# Substitutions in a nanobody against a Pseudomonas phage tail protein

Target, a phage tail protein from Pseudomonas: MANQARGQRDYLLSVAAIRIAPLQDAADLDEATTAEVALLKKWKQYRVAVNRVPDQPDYPLSITWPVEPS

Starting nanobody, numbered sequentially along the chain: QVQLVETGGGLVQAGGSLRLSCAASGNTFKDLIMGWYRQAPGKQRELVAAINPNGYKIYADSVQGRFTISRDNAKNAVYLQMNSLTPEDTAVYFCNAIKLNYKDGFSDESYWGQGTQVTVSS

Co-folded model of the target and the binder:
Amino acid sequence: MANQARGQRDYLLSVAAIRIAPLQDAADLDEATTAEVALLKKWKQYRVAVNRVPDQPDYPLSITWPVEPS
Amino acid sequence: QVQLVETGGGLVQAGGSLRLSCAASGNTFKDLIMGWYRQAPGKQRELVAAINPNGYKIYADSVQGRFTISRDNAKNAVYLQMNSLTPEDTAVYFCNAIKLNYKDGFSDESYWGQGTQVTVSS
Repeated sequence: MANQARGQRDYLLSVAAIRIAPLQDAADLDEATTAEVALLKKWKQYRVAVNRVPDQPDYPLSITWPVEPS
Repeated sequence: QVQLVETGGGLVQAGGSLRLSCAASGNTFKDLIMGWYRQAPGKQRELVAAINPNGYKIYADSVQGRFTISRDNAKNAVYLQMNSLTPEDTAVYFCNAIKLNYKDGFSDESYWGQGTQVTVSS
């Protein structure tokens, strides 16, 4: 239970980092569109929620996984 | 500080194959998320493929089944095998390395190579 949960959390943190990287680069260069800035914020919010999964009341027995941005 | 050098780009006819290599120096390679992104003129940089330290792989839908990412931790290298290339794959391909640091409030470190041109002629 806990090992599977840690593995899933690490995977989702990787997904967030991968999606954030080009958006953050565009934002740092002042080349991000309004849509890209909004998406960057959603991915960062997602990353915070994934990182905090171990703080859920019934972790690791019952877990609510955050939903990826669309 | 991680430094990344891409090699293997070039000109290839549609239907052909190329293998990109990215050599990394600096930090401990085995702990990095390694990835390939591409950018065509006038377009945003987009994910192509990435591989995390545990070996999980992610591909863009447009390359799924045609491209394969792999890593060799002994050589500090990541590779992208590109098969069945089409003109729509023409872009500068960038190697990326990400060091996660979620214990300290997401002070992740991201590093980019200089890019290698891939041109697919019809």

Every structure and outcome here is predicted, and none rests on a binding measurement.

## Step 1

What do Tyr56→Glu in the binder's CDR2 and Asp108→Asn in its CDR3 do to the starting design?

Result: The pair is predicted to bind far better and is kept. Glu56 lies against target Tyr11, as the tyrosine did, while Asn108 gives up a salt bridge to target Arg47. Binder Leu100 and Tyr102 gain contacts, and Asn52 loses its hydrogen bond to target Ser14. CDR3 may settle more comfortably, but neither substitution can be credited alone.

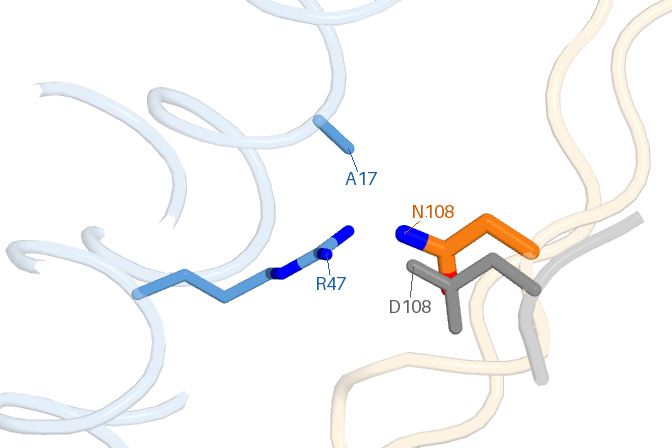
Asp108→Asn beside target Ala17 and Arg47, with the old side chain gray, the new one orange and target residues blue. These views use one predicted model apiece and draw its polar contacts as dashes; the text goes by what most predictions agree on, which may be fewer bonds.

## Step 2

How does Ile98→Tyr in CDR3 compare with the best design so far?

Result: The calculation strongly disfavors it. Ile98 rests on target Ala17 and Ile18, whereas the variant has no reliable placement. This hydrophobic spot probably lacks room for a ring.

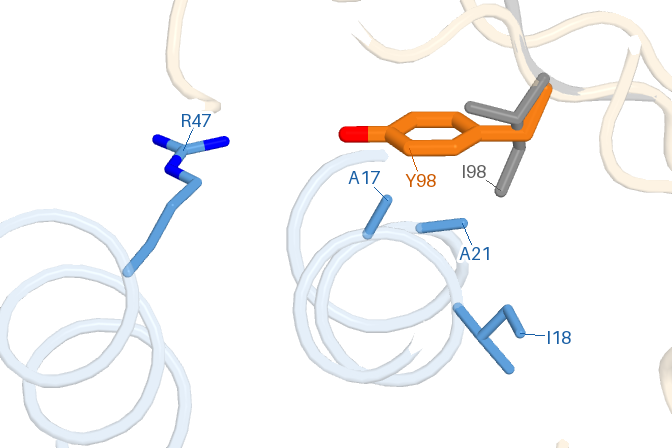
Ile98→Tyr overlaid on the earlier pose, with target Ala17, Ile18, Ala21 and Arg47.

## Step 3

What follows from Tyr102→Ala and Phe106→Pro in CDR3?

Result: The variant is predicted to bind worse and is dropped. Tyr102 touches target Asp10 and Leu13 and bonds to Arg9 through the backbone; alanine holds none of these. Phe106 covers target Arg47 and Val48, while proline only grazes Arg47. Lost packing is a plausible cause.

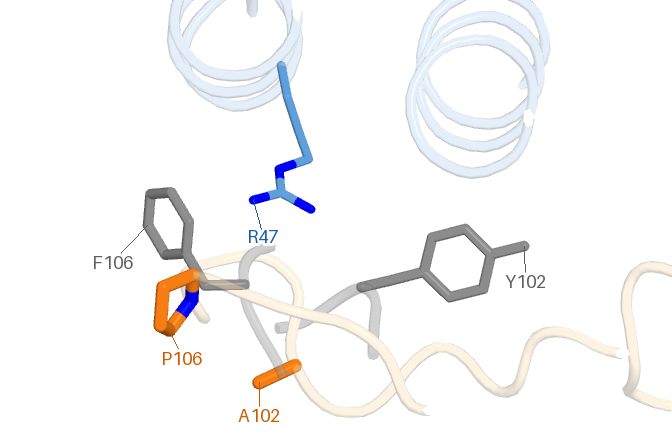
Tyr102→Ala and Phe106→Pro near target Arg47, with the old binder overlaid on the new pose.

## Step 4

Does reversing a CDR3 charge with Lys103→Glu matter?

Result: It is computed to be roughly neutral and is not adopted. Lysine only brushes target Asn51, and glutamate brushes Arg9 and Asn51, so the charge seems peripheral.

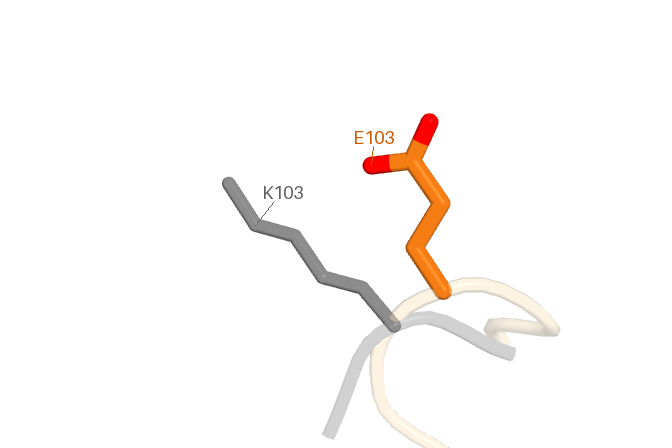
Lys103→Glu, with no target residue close enough to draw.

## Step 5

What happens with Glu56→Tyr in CDR2 and Lys99→Leu in CDR3?

Result: This pair is computed to be highly unfavorable. Either residue 56 meets target Tyr11, and neither residue 99 holds a steady contact. Hydrogen bonds to target Ser14 and Asn51 even appear elsewhere, so the contacts do not explain the decline.

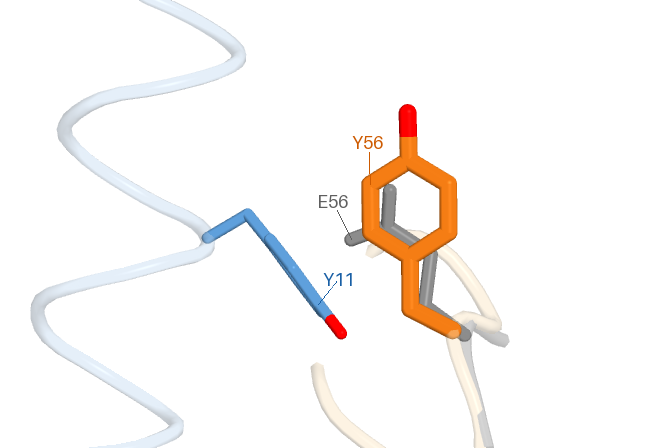
Glu56→Tyr beside target Tyr11.

## Step 6

How does Ile98→Pro in CDR3 fare?

Result: It is predicted to bind far worse, so Ile98 stays. Packing against target Ala17 and Ile18 gives way to an uncertain binding mode. Proline may fill the space poorly or distort the backbone.

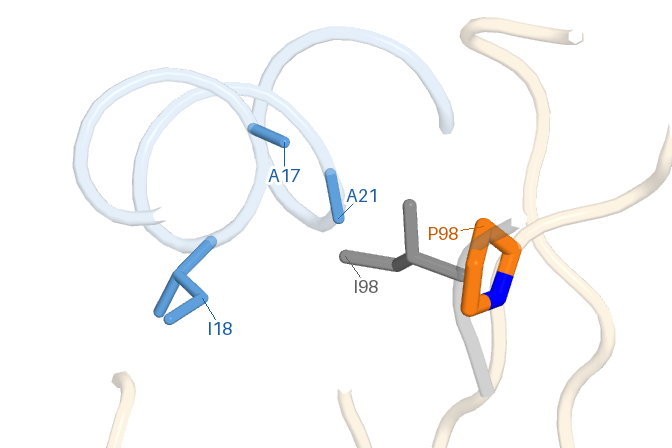
Ile98→Pro overlaid on the earlier pose, with target Ala17, Ile18 and Ala21.

## Step 7

What is the effect of Ser110→Phe in CDR3?

Result: The calculation favors it, making this the best design so far. Serine scarcely reaches target Ala21, but phenylalanine spreads over Ile20, Ala21 and Gln24, probably burying nonpolar helix surface. Binder Arg45 also regains a salt bridge with target Asp25.

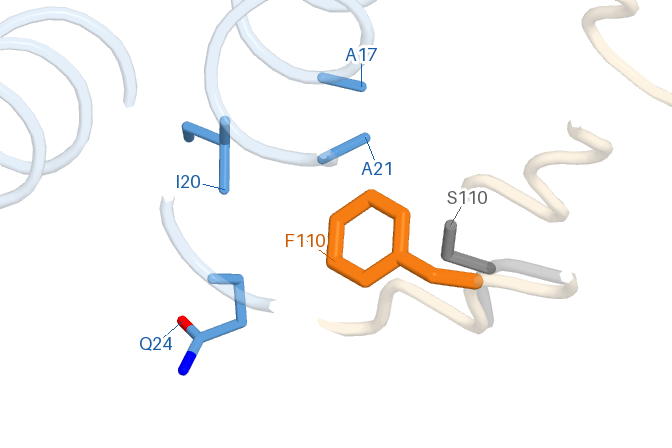
Ser110→Phe with target Ala17, Ile20, Ala21 and Gln24.

## Step 8

What does Asn52→Tyr do in CDR2?

Result: The substitution is computed to be very unfavorable. Asn52 lightly touches target Tyr11 and Ser14, and with tyrosine no dependable complex emerges. The ring may crowd the helix, since light contact need not mean spare room.

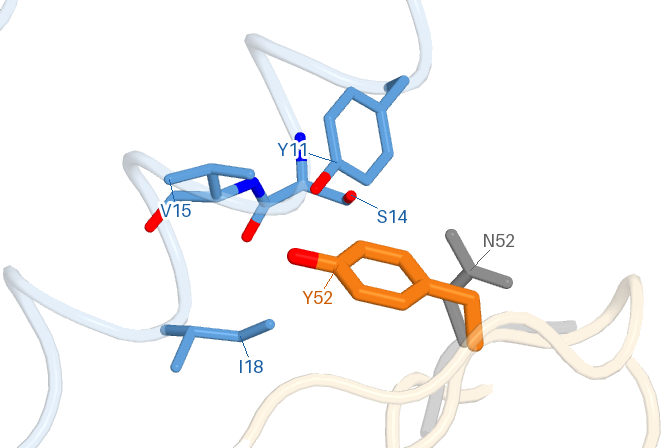
Asn52→Tyr overlaid on the earlier pose, with target Tyr11, Ser14, Val15 and Ile18.

## Step 9

How do Leu100→Val and Gly105→Leu in CDR3 compare with the best design so far?

Result: They are disfavored by the calculation. Leu100 lies on target Leu13 and Ser14, while the shorter valine only skims Ala17. Leu105 trades glycine's backbone hydrogen bond to target Arg47 for packing against Leu13, Arg47 and Asn51. Binder Tyr102, Phe106 and Phe110 lose contacts, suggesting a displaced loop.

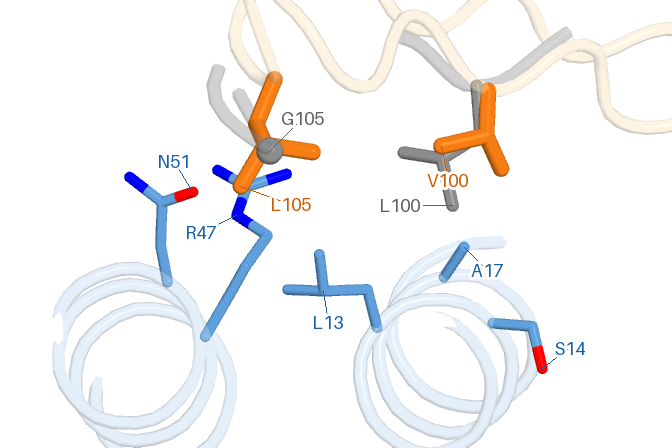
Gly105→Leu and Leu100→Val with target Leu13, Ser14, Ala17, Arg47 and Asn51.

## Step 10

What comes of pairing Glu56→Tyr in CDR2 with Phe110→His in CDR3?

Result: The variant is predicted to bind much worse. Tyr56 still meets target Tyr11, but the more polar histidine loses phenylalanine's hold on target Ile20, Ala21 and Gln24. Either substitution could be responsible, as Tyr56 also features in step 5.

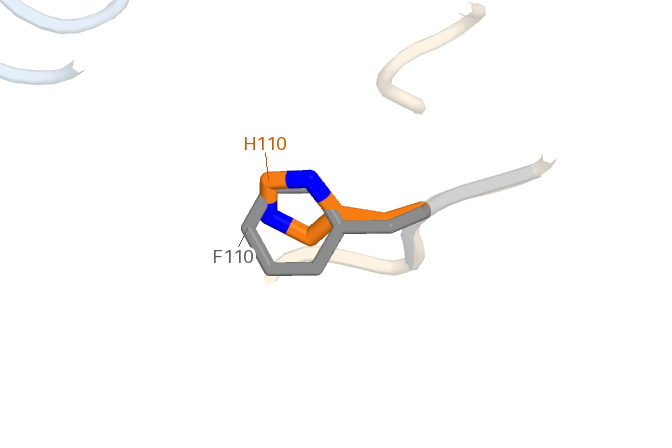
Phe110→His, with the old binder overlaid on the new pose and no target residue close enough to draw.

## Step 11

How does the design respond to Ile33→Tyr in CDR1?

Result: The calculation heavily disfavors it. Ile33 sits against target Ser14 and Ile18, and the variant cannot be placed with confidence. A compact aliphatic side chain apparently fits this spot better.

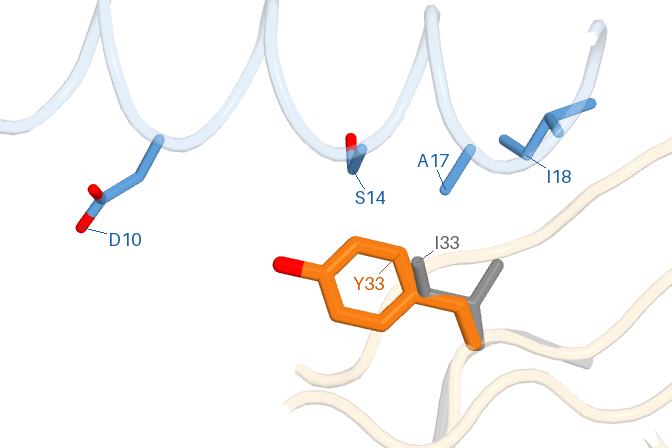
Ile33→Tyr overlaid on the earlier pose, with target Asp10, Ser14, Ala17 and Ile18.

## Step 12

What do Ile98→Val and Asp104→Ser do in CDR3?

Result: Together they are computed to be highly unfavorable, with no trustworthy pose. Beforehand, Ile98 contacts target Ala17 and Ile18, while Asp104 hardly reaches Asn51. A need for isoleucine's exact shape would fit steps 2 and 6, though valine is not tested alone.

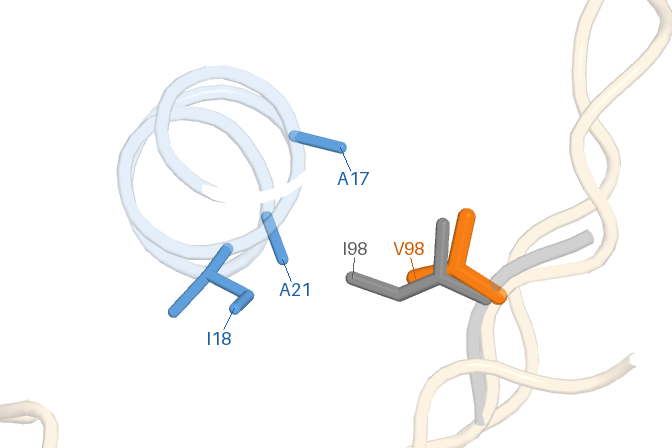
Ile98→Val overlaid on the earlier pose, with target Ala17, Ile18 and Ala21.

## Step 13

How do Asn108→Arg and Phe110→Asn in CDR3 fare?

Result: This design is predicted to bind far worse. Arg108 loses asparagine's light contact with target Ala17 and Arg47, possibly through charge repulsion. Asn110 replaces the ring's packing with a hydrogen bond to target Asp25, whose salt bridge with binder Arg45 disappears. The new bond seems too little compensation.

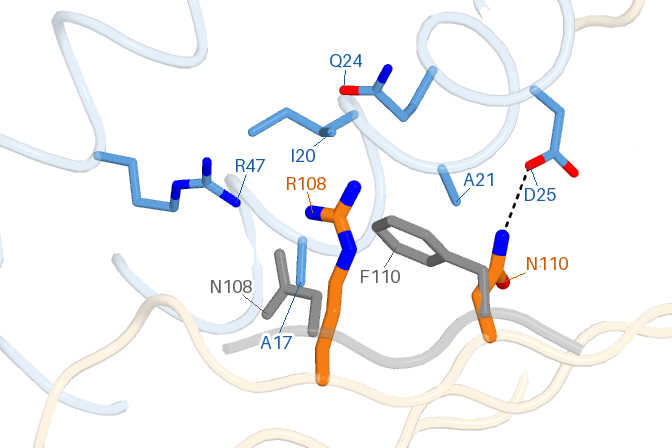
Phe110→Asn and Asn108→Arg with target Ala17, Ile20, Ala21, Gln24, Asp25 and Arg47.

## Step 14

What follows from Asn96→Asp and Leu100→Phe in CDR3?

Result: The pair is strongly disfavored by the calculation and yields no reliable complex. Asn96 sits at the edge of target Ala21, and Leu100 rests on Leu13 and Ser14. A charge near nonpolar surface, a bulkier ring or both may be at fault.

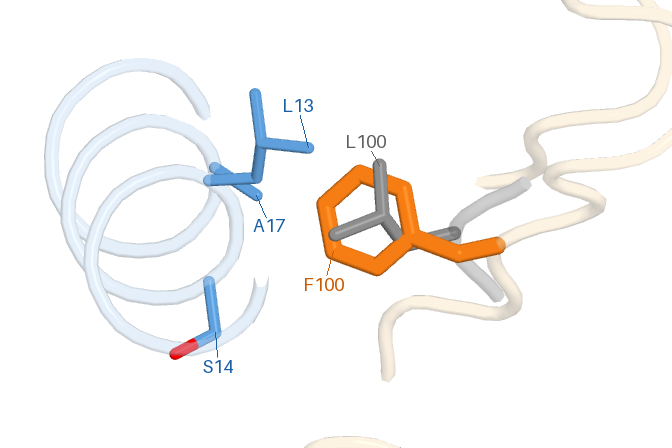
Leu100→Phe overlaid on the earlier pose, with target Leu13, Ser14 and Ala17.

## Step 15

What if Leu100→Phe comes with Phe110→Ile instead?

Result: The variant is predicted to bind much worse and is discarded. On the target, Phe100 keeps Ser14 but not Leu13, and Ile110 retains only Ala21. The salt bridge from binder Arg45 also goes, as do some Tyr102 contacts. Shape appears to matter beyond hydrophobicity.

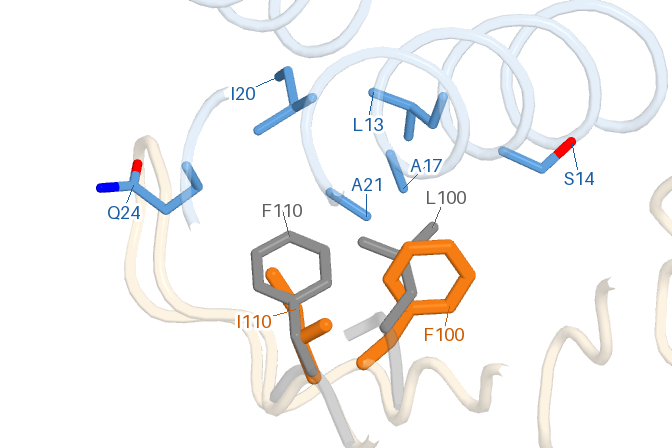
Leu100→Phe and Phe110→Ile with target Leu13, Ser14, Ala17, Ile20, Ala21 and Gln24.

## Step 16

What is the effect of Lys103→Glu with Phe106→Lys in CDR3?

Result: The pair is computed to be favorable and is kept. Residue 103 still only brushes target Asn51. Lys106 exchanges packing against target Val48 for a backbone hydrogen bond to Arg47. Binder Asn101 and Asn108 also bond to that arginine as Gly105 lets go, and Tyr102's backbone bond moves from target Arg9 to Asn51. Because Glu103 alone is neutral in step 4, Lys106 or the combination probably drives the gain by rearranging the loop.

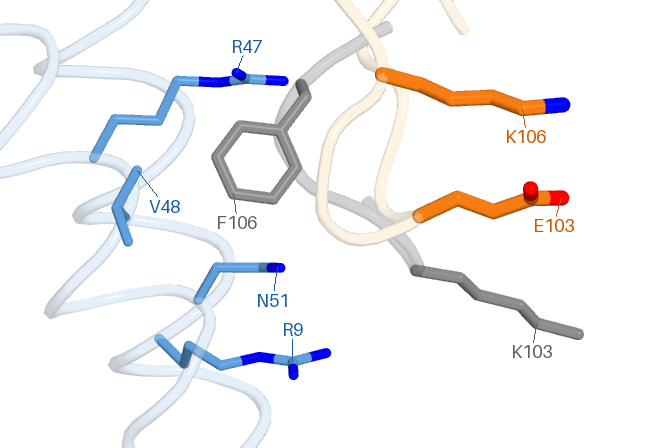
Phe106→Lys and Lys103→Glu with target Arg9, Arg47, Val48 and Asn51.

## The best design overall

Steps 1, 7 and 16 contribute Tyr56→Glu, Asp108→Asn, Ser110→Phe, Lys103→Glu and Phe106→Lys. The resulting nanobody has a confidently modelled interface and is predicted to bind far better than the start.

Final sequence: QVQLVETGGGLVQAGGSLRLSCAASGNTFKDLIMGWYRQAPGKQRELVAAINPNGEKIYADSVQGRFTISRDNAKNAVYLQMNSLTPEDTAVYFCNAIKLNYEDGKSNEFYWGQGTQVTVSS

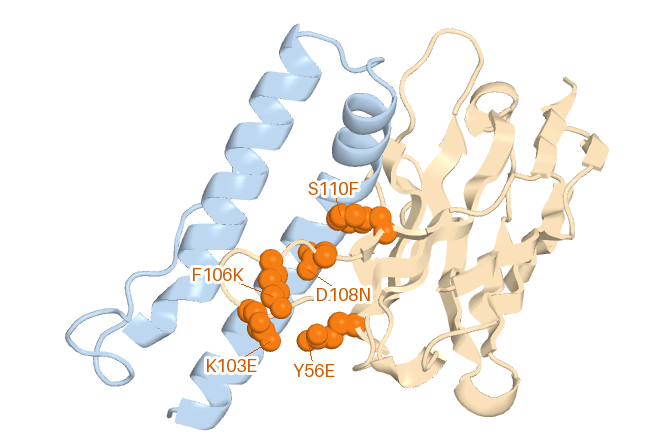
The final complex, with the target pale blue, the binder pale orange and side chains that differ from the start as orange spheres.

## What this target wants from a binder

The predictions favor closely fitted nonpolar side chains along the target helix from Ser14 to Pro22. Binder Ile33, Leu47, Ala50 and Ile98 surround target Ile18, Ile58 meets Val15, and the binder's aromatic Tyr37, Phe110 and Trp112 cover Ile20 to Pro22.

Around this core, they favor a salt bridge from binder Arg45 to target Asp25 and CDR3 hydrogen bonds, mostly involving backbone, to target Arg47 and Asn51. Binder Glu56 and Asn108 are favored as a pair, and Lys106 alongside Glu103.

The calculations argue against tyrosine at binder positions 33, 52 and 98, and proline at 98. Restoring Tyr56 or replacing Leu100, Tyr102 or Phe110 also looks unfavorable, though that evidence comes only from paired substitutions.